# Reshaping an antibody interface against UPF0102 protein EV140_2637

The target is UPF0102 protein EV140_2637 from Micrococcales, possibly just one domain of it.

Target sequence: MRAAILTRMARKDIVGRTGEQIAADHLEAAGYRIIDRNWRCRAGELDIVAERDCTVVFVEVKTRSGTGYGHPLESITAHKLARLRRLAAAWCAENGPVHAIRLDAIAVVTAPGQTLVEHVEQVA

The binder is an antibody Fv, with this starting sequence: VH: QVQLQQSGPRLVRPSQTLSLTCAISGDSVSSTNVYWSWIRQSPSRGLEWLGRTHYRIRWKNYYAVSVKSRITVNPDTSRNQFTLQLNSVTPEDTALYYCARTDWGIFSSGPFAYWGQGTLVTVSS VL: QSALTQPASVSGSPGQSITISCTGTSSDIGSSGFVSWYQQHPDKAPKVLLYDVSKRASGVSSRFSGSKSGNTASLTISGLQAEDQADYHCSSQARVREWVFGGGTKLTVL

Structure prediction before any mutation:
């Protein structure tokens, strides 16, 4: 069972922003410091790397548009989770030392008149 | 065993670039589990970490926010040393400058266990 | 100016115990396990005493001990000796890729 943080944003606050930028703004508003974005290695790409209170958080960002019928964040498959873990390990090997890590997901769902941000901490 | 020997000028004029060198013996600048840092000390600010370089898969540099726009730390593998460049200096950059080495792992950080002898740099007209 | 706050000076008599504090925030001391302490005699480079909050560096007397509570790390020197008269510095690497130091504490042995 994962805790979720839901945020609704007014249209004027998000005009011209990408889903990833919206997620980064959400994290900063919650007190995180953004360390890296779109970090790449041979295993793939990390969307956002952030830090708060000695915990480095690797955030997968999913952007959707329209009136979607499903839950904003779907269950993370074992394969996707394993990939995220490998990317996090690669980042730590280059950027450490770190005290602790956490894997999070953020879904950004845009619809006419509003944007929903769902932040799920500790998806594993 | 590991020794760090500093060299460089003691007097630098305002607006010029401060350049210092730290020569390493008993270790390699390209050792993969170490950080090579510059730290300075002044009466008003005490010890202040300025930046570091290190090698794992590739060379990476990180700098303190206070000097980030003016600082470069460069390794020199052929001479087994690393250098500090601090651009556009002012009298506030007058300090005793040290190079230092830290061991590290992913979830552990060693202290600054090896220090150079220090170089007092005065920034003055 | 320093990211970590230390008292400017402390004093003690031979044989006493003294404690030097190093106070920061949750983002630089509170959750950090990477706290170190350095001793610096006049005209010398700093010498590491403790790392990882409480681990003594090789060759350092057991009279030096470290602890951390909340946002404050502490260095305790027991059985104070004249040779302990020096400056003492704390440091932390709580934020990734950033090290911070305290302003330093001058210890006088009376």
């Amino acid at each position: 069972m994962r805790a979720a943080i839901l945020t609704r944003m007014a249209r004027k606050d998000i005009v011209g922003r990408t889903g990833e930028q919206i997620a980064a703004d959400h994290l900063e508003a919650a007190g995180y410091r953004i360390i890296d974005r779109n970090w790449r290695c041979r295993a793939g790409e990390l969307d956002i790397v952030a830090e708060r209170d000695c915990t480095v958080v690797f955030v997968e960002v999913k952007t959707r548009s329209g009136t979607g019928y499903g839950h904003p964040l779907e269950s993370i498959t074992a394969h996707k989770l394993a990939r995220l873990r490998r990317l996090a390990a690669a980042w730590c090997a280059e950027n450490g030392p770190v005290h602790a890590i956490r894997l999070d997901a953020i879904a950004v769902v845009t619809a006419p008149g509003q944007t929903l941000v769902e932040h799920v901490e500790q998806v594993a | 065993q590991v020794q760090l020997q500093q060299s460089g000028p003691r007097l630098v004029r305002p607006s010029q670039t401060l350049s210092l060198t730290c020569a390493i013996s008993g270790d390699s600048v390209s050792s993969t589990n170490v950080y090579w840092s510059w730290i300075r000390q002044s009466p008003s600010r005490g010890l202040e970490w300025l930046g570091r370089t290190h090698y794992r898969i590739r060379w990476k540099n990180y700098y303190a926010v206070s000097v980030k726009s003016r600082i470069t730390v460069n390794p020199d593998t052929s001479r087994n040393q690393f250098t500090l460049q601090l651009n556009s200096v002012t009298p506030e950059d007058t300090a005793l400058y040290y190079c230092a080495r830290t061991d590290w792992g992913i979830f552990s950080s060693g202290p600054f266990a090896y220090w150079g002898q220090g170089t007092l740099v005065t920034v003055s007209s | 100016q320093s990211a970590l706050t230390q008292p400017a000076s402390v004093s003690g008599s031979p044989g006493q115990s003294i404690t030097i504090s190093c106070t920061g925030t949750s983002s630089d001391i509170g959750s950090s396990g990477f706290v170190s302490w350095y001793q610096q005699h006049p005209d010398k480079a700093p010498k590491v005493l403790l790392y990882d909050v409480s681990k003594r560096a090789s060759g350092v007397s057991s009279r030096f001990s470290g602890s951390k509570s909340g946002n404050t790390a502490s260095l305790t020197i027991s059985g104070l000796q004249a040779e302990d008269q020096a400056d003492y510095h704390c440091s932390s690497q709580a934020r990734v890729r950033e090290w911070v130091f305290g302003g330093g504490t001058k210890l006088t042995v009376l």

The site centres on a target helix ending in Cys92, Ala93, Glu94 and Asn95, and the following loop of Gly96, Pro97, Val98 and His99. Beside these lie a second loop, carrying Asp53 and Cys54, and strand residues including Arg33, Asp36 and Glu51.

Antibody residues are marked heavy or light and numbered sequentially along each chain; unmarked residues belong to the target. Every structure and binding outcome here comes from computation rather than experiment. Each trial modifies the parent sequence, the best design so far.

## 1. Heavy Tyr35 and heavy Phe107

Glutamate goes in place of heavy Tyr35, which hydrogen-bonds to the Gly96 backbone and rests on Pro97, and tyrosine in place of heavy Phe107, which contacts Val98. The model predicts greatly impaired binding, so the parent stays.

Neither new side chain can be placed reliably, leaving no contacts to explain the result. Added polarity may suit this largely nonpolar loop poorly.

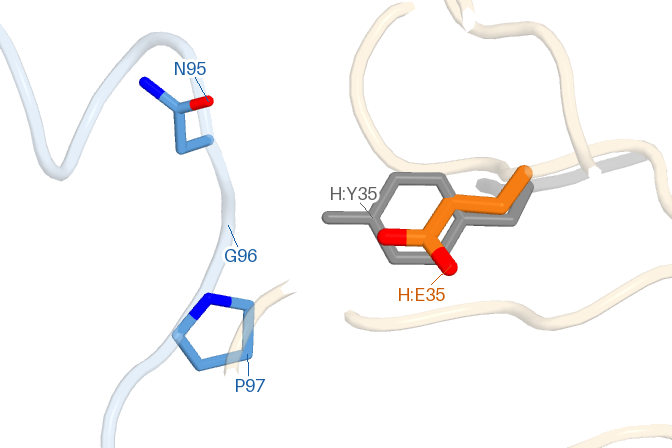
Glutamate (orange) in place of heavy Tyr35 (gray), with target Asn95, Gly96 and Pro97 (blue). Throughout, dashed lines are the polar contacts of just the one model drawn; only those that persist from model to model count as bonds in the text.

## 2. Heavy Arg56 and light Ser31

This trial puts alanine in place of heavy Arg56, which grazes Ala93, and glycine in place of light Ser31, which lies against Cys54. Compared with the parent, the variant ranks higher for predicted binding, and both substitutions are kept.

Heavy Ala56 settles against Ala93, while light Gly31 only brushes Cys54 and His99. Heavy Ile57 reaches Trp39, and heavy Arg58 gains contacts with Glu94 and the Arg40 backbone, though two light-chain hydrogen bonds disappear. Removing the bulky arginine may let its loop sit closer, but either substitution could be responsible.

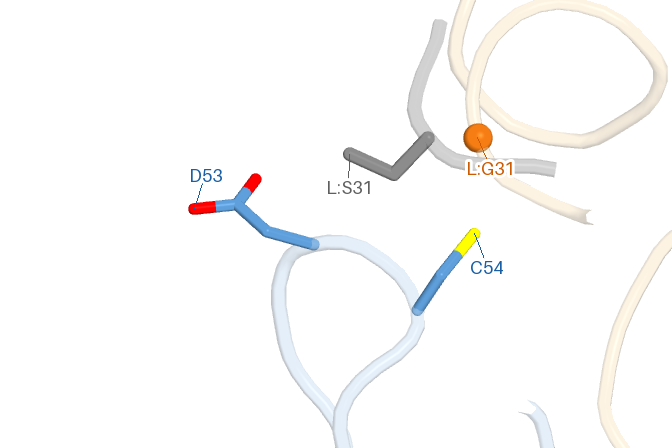
Glycine in place of light Ser31, with target Asp53 and Cys54.

## 3. Heavy Ile106 and light Phe34

Leucine goes in place of heavy Ile106, which touches Cys92 and shares a backbone hydrogen bond with Val98. Tyrosine goes in place of light Phe34, which covers Pro97, Val98 and His99. The variant is predicted to associate less readily than the parent and is dropped.

Both positions keep their contacts, and light Tyr34 adds hydrogen bonds to the Val98 and His99 backbone, while heavy Arg58 loses its packing against Glu94. The new bonds may not repay burying a hydroxyl, or leucine may fit less well.

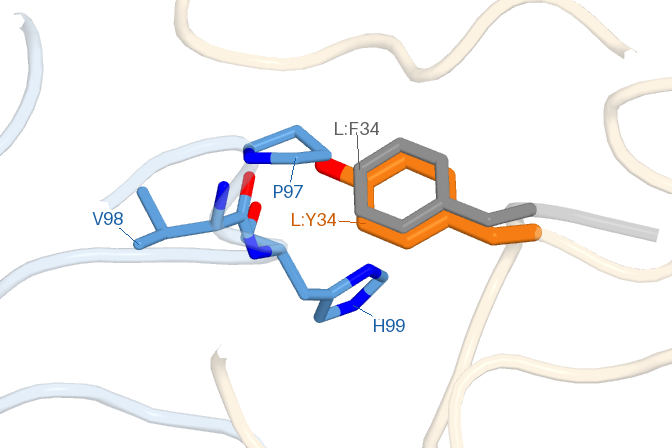
Tyrosine in place of light Phe34, with target Pro97, Val98 and His99.

## 4. Light Arg95

Tyrosine is tried in place of light Arg95, which leans on Arg33 despite their shared positive charge. The binder's modelled hold is essentially unchanged, and the parent stays.

Light Tyr95 contacts Arg33 and Glu51, and light Val96 gains contacts with Glu51 and Trp91, but heavy Phe107 leaves Ile101. These changes may cancel, or the repulsion may cost little.

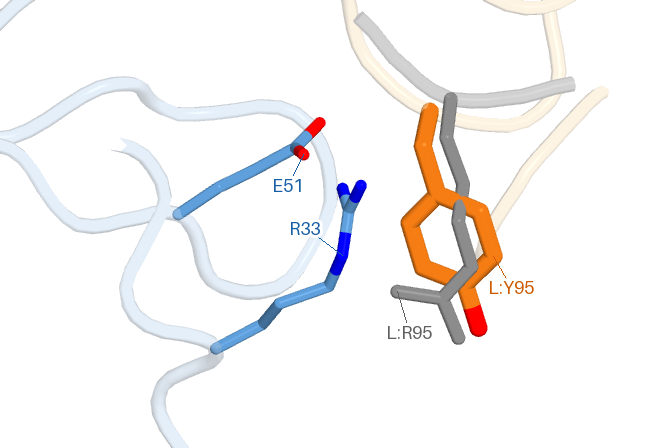
Tyrosine in place of light Arg95, with target Arg33 and Glu51.

## 5. Heavy Tyr35

Leucine goes in place of heavy Tyr35, which lies across Gly96 and Pro97 and hydrogen-bonds to the Gly96 backbone. The model predicts improved binding, and leucine joins the parent sequence.

Heavy Leu35 only skims Pro97. Elsewhere, heavy Ile106 meets Ala93, light Ser26 bonds to Asp53 and light Ser32 meets Cys54, while contacts with Trp39 and Arg40 and the heavy Lys60 salt bridge to Glu94 are lost. A smaller nonpolar side chain may let the interface settle without the charge that glutamate brings in trial 1.

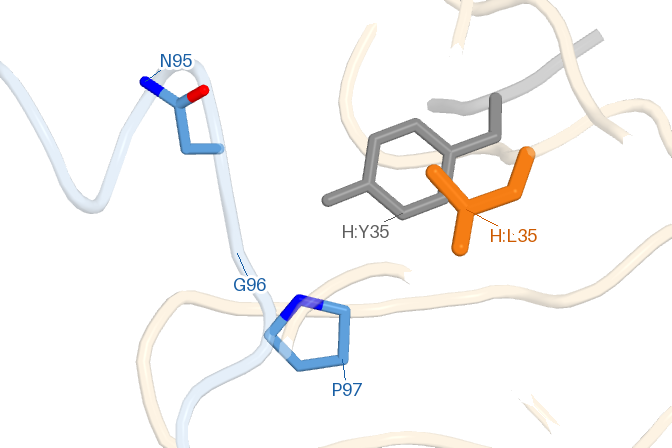
Leucine in place of heavy Tyr35, with target Asn95, Gly96 and Pro97.

## 6. Heavy Ile57 and heavy Gly105

Serine goes in place of heavy Ile57, which brushes Glu94, and glutamate in place of heavy Gly105, which brushes Pro97. Against the parent, the variant ranks higher for computed binding, and both substitutions carry forward.

Heavy Ser57 has no lasting contact, and heavy Glu105 hardly reaches Pro97. Heavy Lys60 regains its Glu94 salt bridge, and heavy Arg52 shifts its hydrogen bond from the Gly96 backbone to that of Asn95. The benefit looks indirect and cannot be assigned to either substitution.

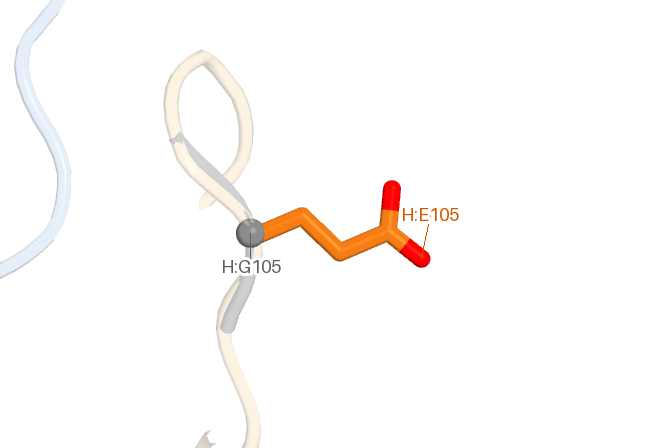
Glutamate in place of heavy Gly105, with no target residue near enough to draw.

## 7. Heavy His54 and light Arg95

This trial puts lysine in place of heavy His54, which hydrogen-bonds to the Glu94 backbone, and tyrosine in place of light Arg95, which touches Arg33. The variant is expected to associate less readily, so neither is kept.

Heavy Lys54 bonds to the backbone at both Glu94 and Gly96, and light Tyr95 rests on Arg33, but heavy Arg52 and heavy Tyr62 lose their bonds to Asn95. Since the tyrosine substitution is neutral in an earlier parent, lysine is the likelier cause, perhaps by disturbing that network.

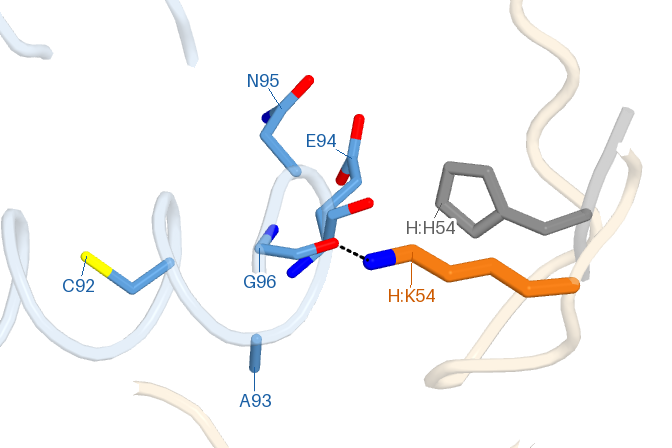
Lysine in place of heavy His54, with target Cys92 through Gly96.

## 8. Heavy Phe107 and light Gly31

Valine goes in place of heavy Phe107, which presses on Val98 and Ile101, and arginine in place of light Gly31, which skims Asp53, Cys54 and His99. The predicted hold is much weaker, and the parent stays.

Heavy Val107 merely grazes Val98 and His99, light Arg31 finds no stable partner, and heavy Ser109 leaves Pro97. Valine is probably too short to replace the ring, though arginine may also contribute.

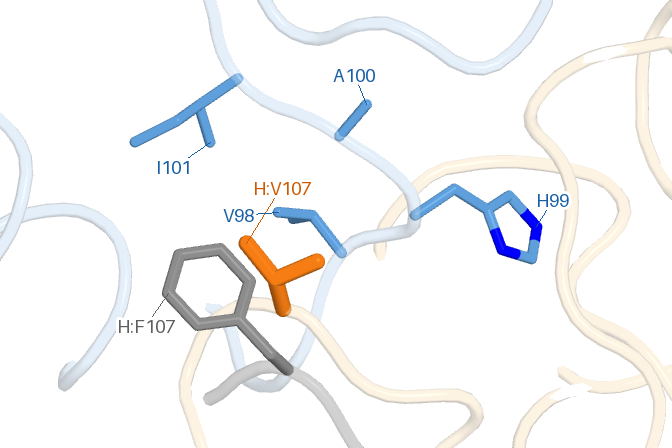
Valine in place of heavy Phe107, with target Val98, His99, Ala100 and Ile101.

## 9. Heavy Ser109 and light Gly33

Phenylalanine goes in place of both heavy Ser109, which touches Pro97, and light Gly33, whose backbone hydrogen-bonds to His99. The model predicts severely impaired binding, and the pair is dropped.

The rings meet Pro97 and His99 respectively, but the hydrogen bond vanishes and light Phe34 loses Pro97 and Val98. One or both rings probably crowd out existing packing.

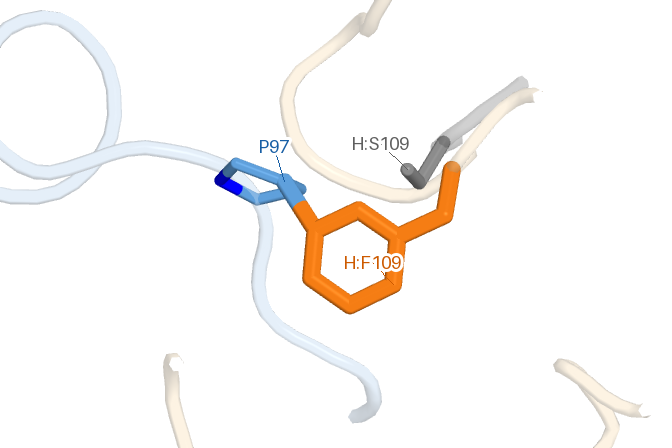
Phenylalanine in place of heavy Ser109, with target Pro97.

## 10. Heavy Ile106

Phenylalanine is tried in place of heavy Ile106, which contacts Cys92 and Ala93 and pairs its backbone with Val98. The variant ranks below the parent for predicted binding, so isoleucine stays.

Heavy Phe106 reaches Ala89 and Cys92 but gives up Ala93 and the Val98 bond. Accommodating the ring may pull the backbone out of position.

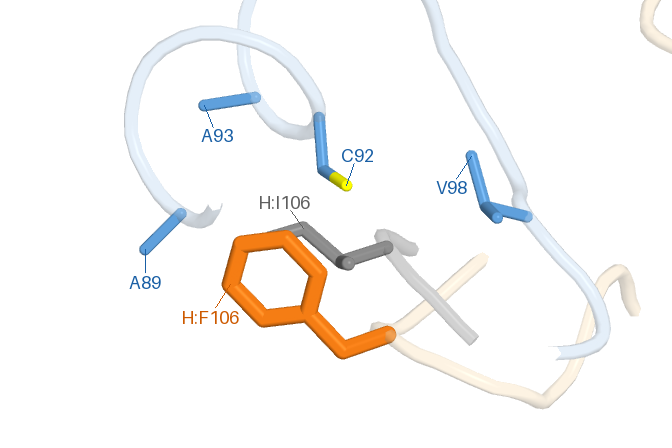
Phenylalanine in place of heavy Ile106, with target Ala89, Cys92, Ala93 and Val98.

## 11. Heavy Arg52 and light Ser26

Histidine goes in place of heavy Arg52, which hydrogen-bonds to the Asn95 backbone, and arginine in place of light Ser26, which hydrogen-bonds to Asp53. The modelled variant associates less readily and is set aside.

Light Arg26 forms a salt bridge with Asp53, while heavy His52 makes no consistent contact. Histidine may be too short, and a salt bridge need not outperform a hydrogen bond, but the two effects cannot be separated.

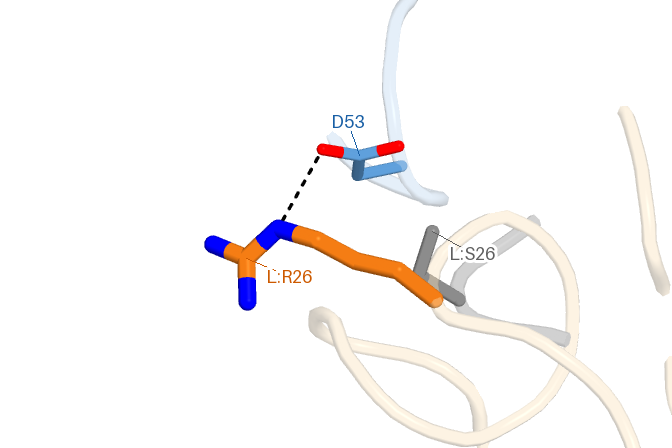
Arginine in place of light Ser26, with target Asp53.

## 12. Light Gly33

Serine goes in place of light Gly33, whose backbone bonds to His99. The computed hold is weaker, so glycine stays.

That bond survives, but light Ser32 trades Cys54 for His99, and heavy Arg52 switches from Asn95 to Gly96. Even a small side chain may strain this loop, which would also fit trial 9.

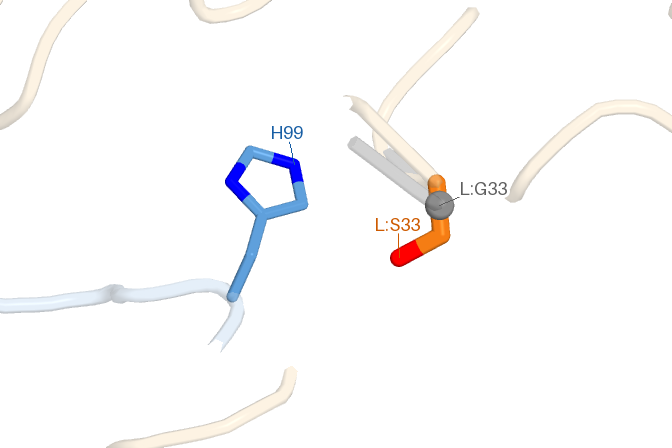
Serine in place of light Gly33, with target His99.

## 13. Light Gln93

This trial puts tryptophan in place of light Gln93, which touches Cys54 and hydrogen-bonds to the Pro97 backbone. The model predicts greatly impaired binding, and glutamine stays.

Light Trp93 lies against Pro97 but loses both original interactions, and heavy Ile106 leaves Ala93. A large, rigid ring probably cannot fit where the slender amide does.

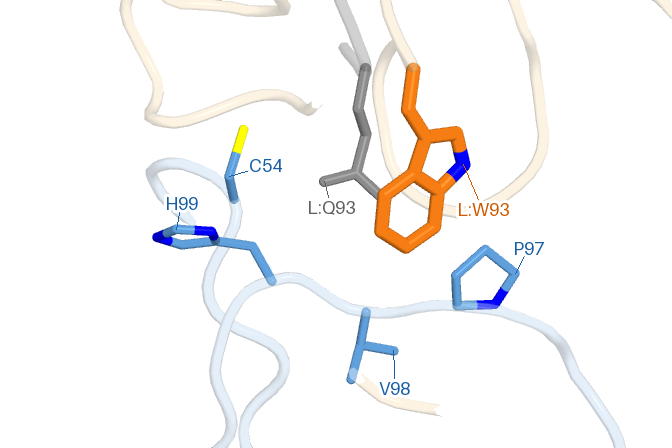
Tryptophan in place of light Gln93, with target Cys54, Pro97, Val98 and His99.

## 14. Light Gly33 and light Phe34

Serine goes in place of light Gly33, the backbone partner of His99, and glutamate in place of light Phe34, which spans Pro97 to His99. The variant ranks far below the parent for predicted binding and is dropped.

Light Ser33 scarcely reaches His99, light Glu34 has no steady partner, and bonds to Asp53 and Asp36 disappear. Serine alone costs less, suggesting that exchanging the ring for a charge causes the additional loss.

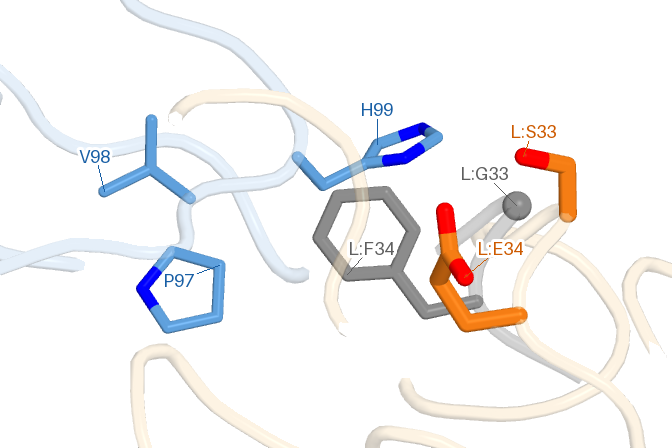
Glutamate in place of light Phe34 and serine in place of light Gly33, with target Pro97, Val98 and His99.

## The resulting design

The best design comes from trial 6 and carries heavy Leu35, heavy Ala56, heavy Ser57, heavy Glu105 and light Gly31. Its predicted binding ranks far above the start, with moderate confidence in the modelled interface.

Final sequence: VH: QVQLQQSGPRLVRPSQTLSLTCAISGDSVSSTNVLWSWIRQSPSRGLEWLGRTHYASRWKNYYAVSVKSRITVNPDTSRNQFTLQLNSVTPEDTALYYCARTDWEIFSSGPFAYWGQGTLVTVSS VL: QSALTQPASVSGSPGQSITISCTGTSSDIGGSGFVSWYQQHPDKAPKVLLYDVSKRASGVSSRFSGSKSGNTASLTISGLQAEDQADYHCSSQARVREWVFGGGTKLTVL

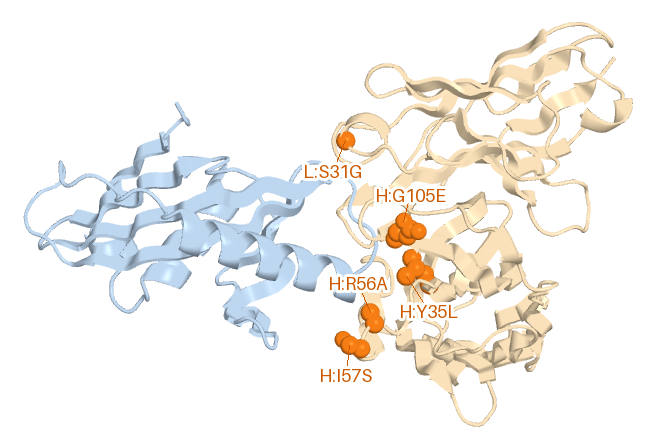
The final complex, with the target pale blue, the binder pale orange and side chains that differ from the start as orange spheres.

## What this target wants

The predictions favor nonpolar cover from Cys92 to Ile101: isoleucine at heavy 106, with its backbone bond to Val98, and the aromatic rings of heavy Phe107 and light Phe34. Heavy Trp104 also lies here, though no trial tests it.

Around this core, the favored design keeps polar partners. Heavy Arg58 and heavy Lys60 offer positive charge to Glu94, while heavy Arg52, heavy His54 and heavy Tyr62 hydrogen-bond to the helix end. Light Gln93 bonds to the Pro97 backbone, and light Arg97 pairs with Asp36.

The predictions also favor leucine at heavy 35, glycine at light 33 and, on paired evidence only, small residues at heavy 56, 57 and 109 and light 31. They disfavor new bulky rings around the Pro97 loop and acidic replacements for the residues covering it. An extra hydrogen bond or salt bridge is no guarantee of better predicted binding, especially when neighbouring contacts are lost.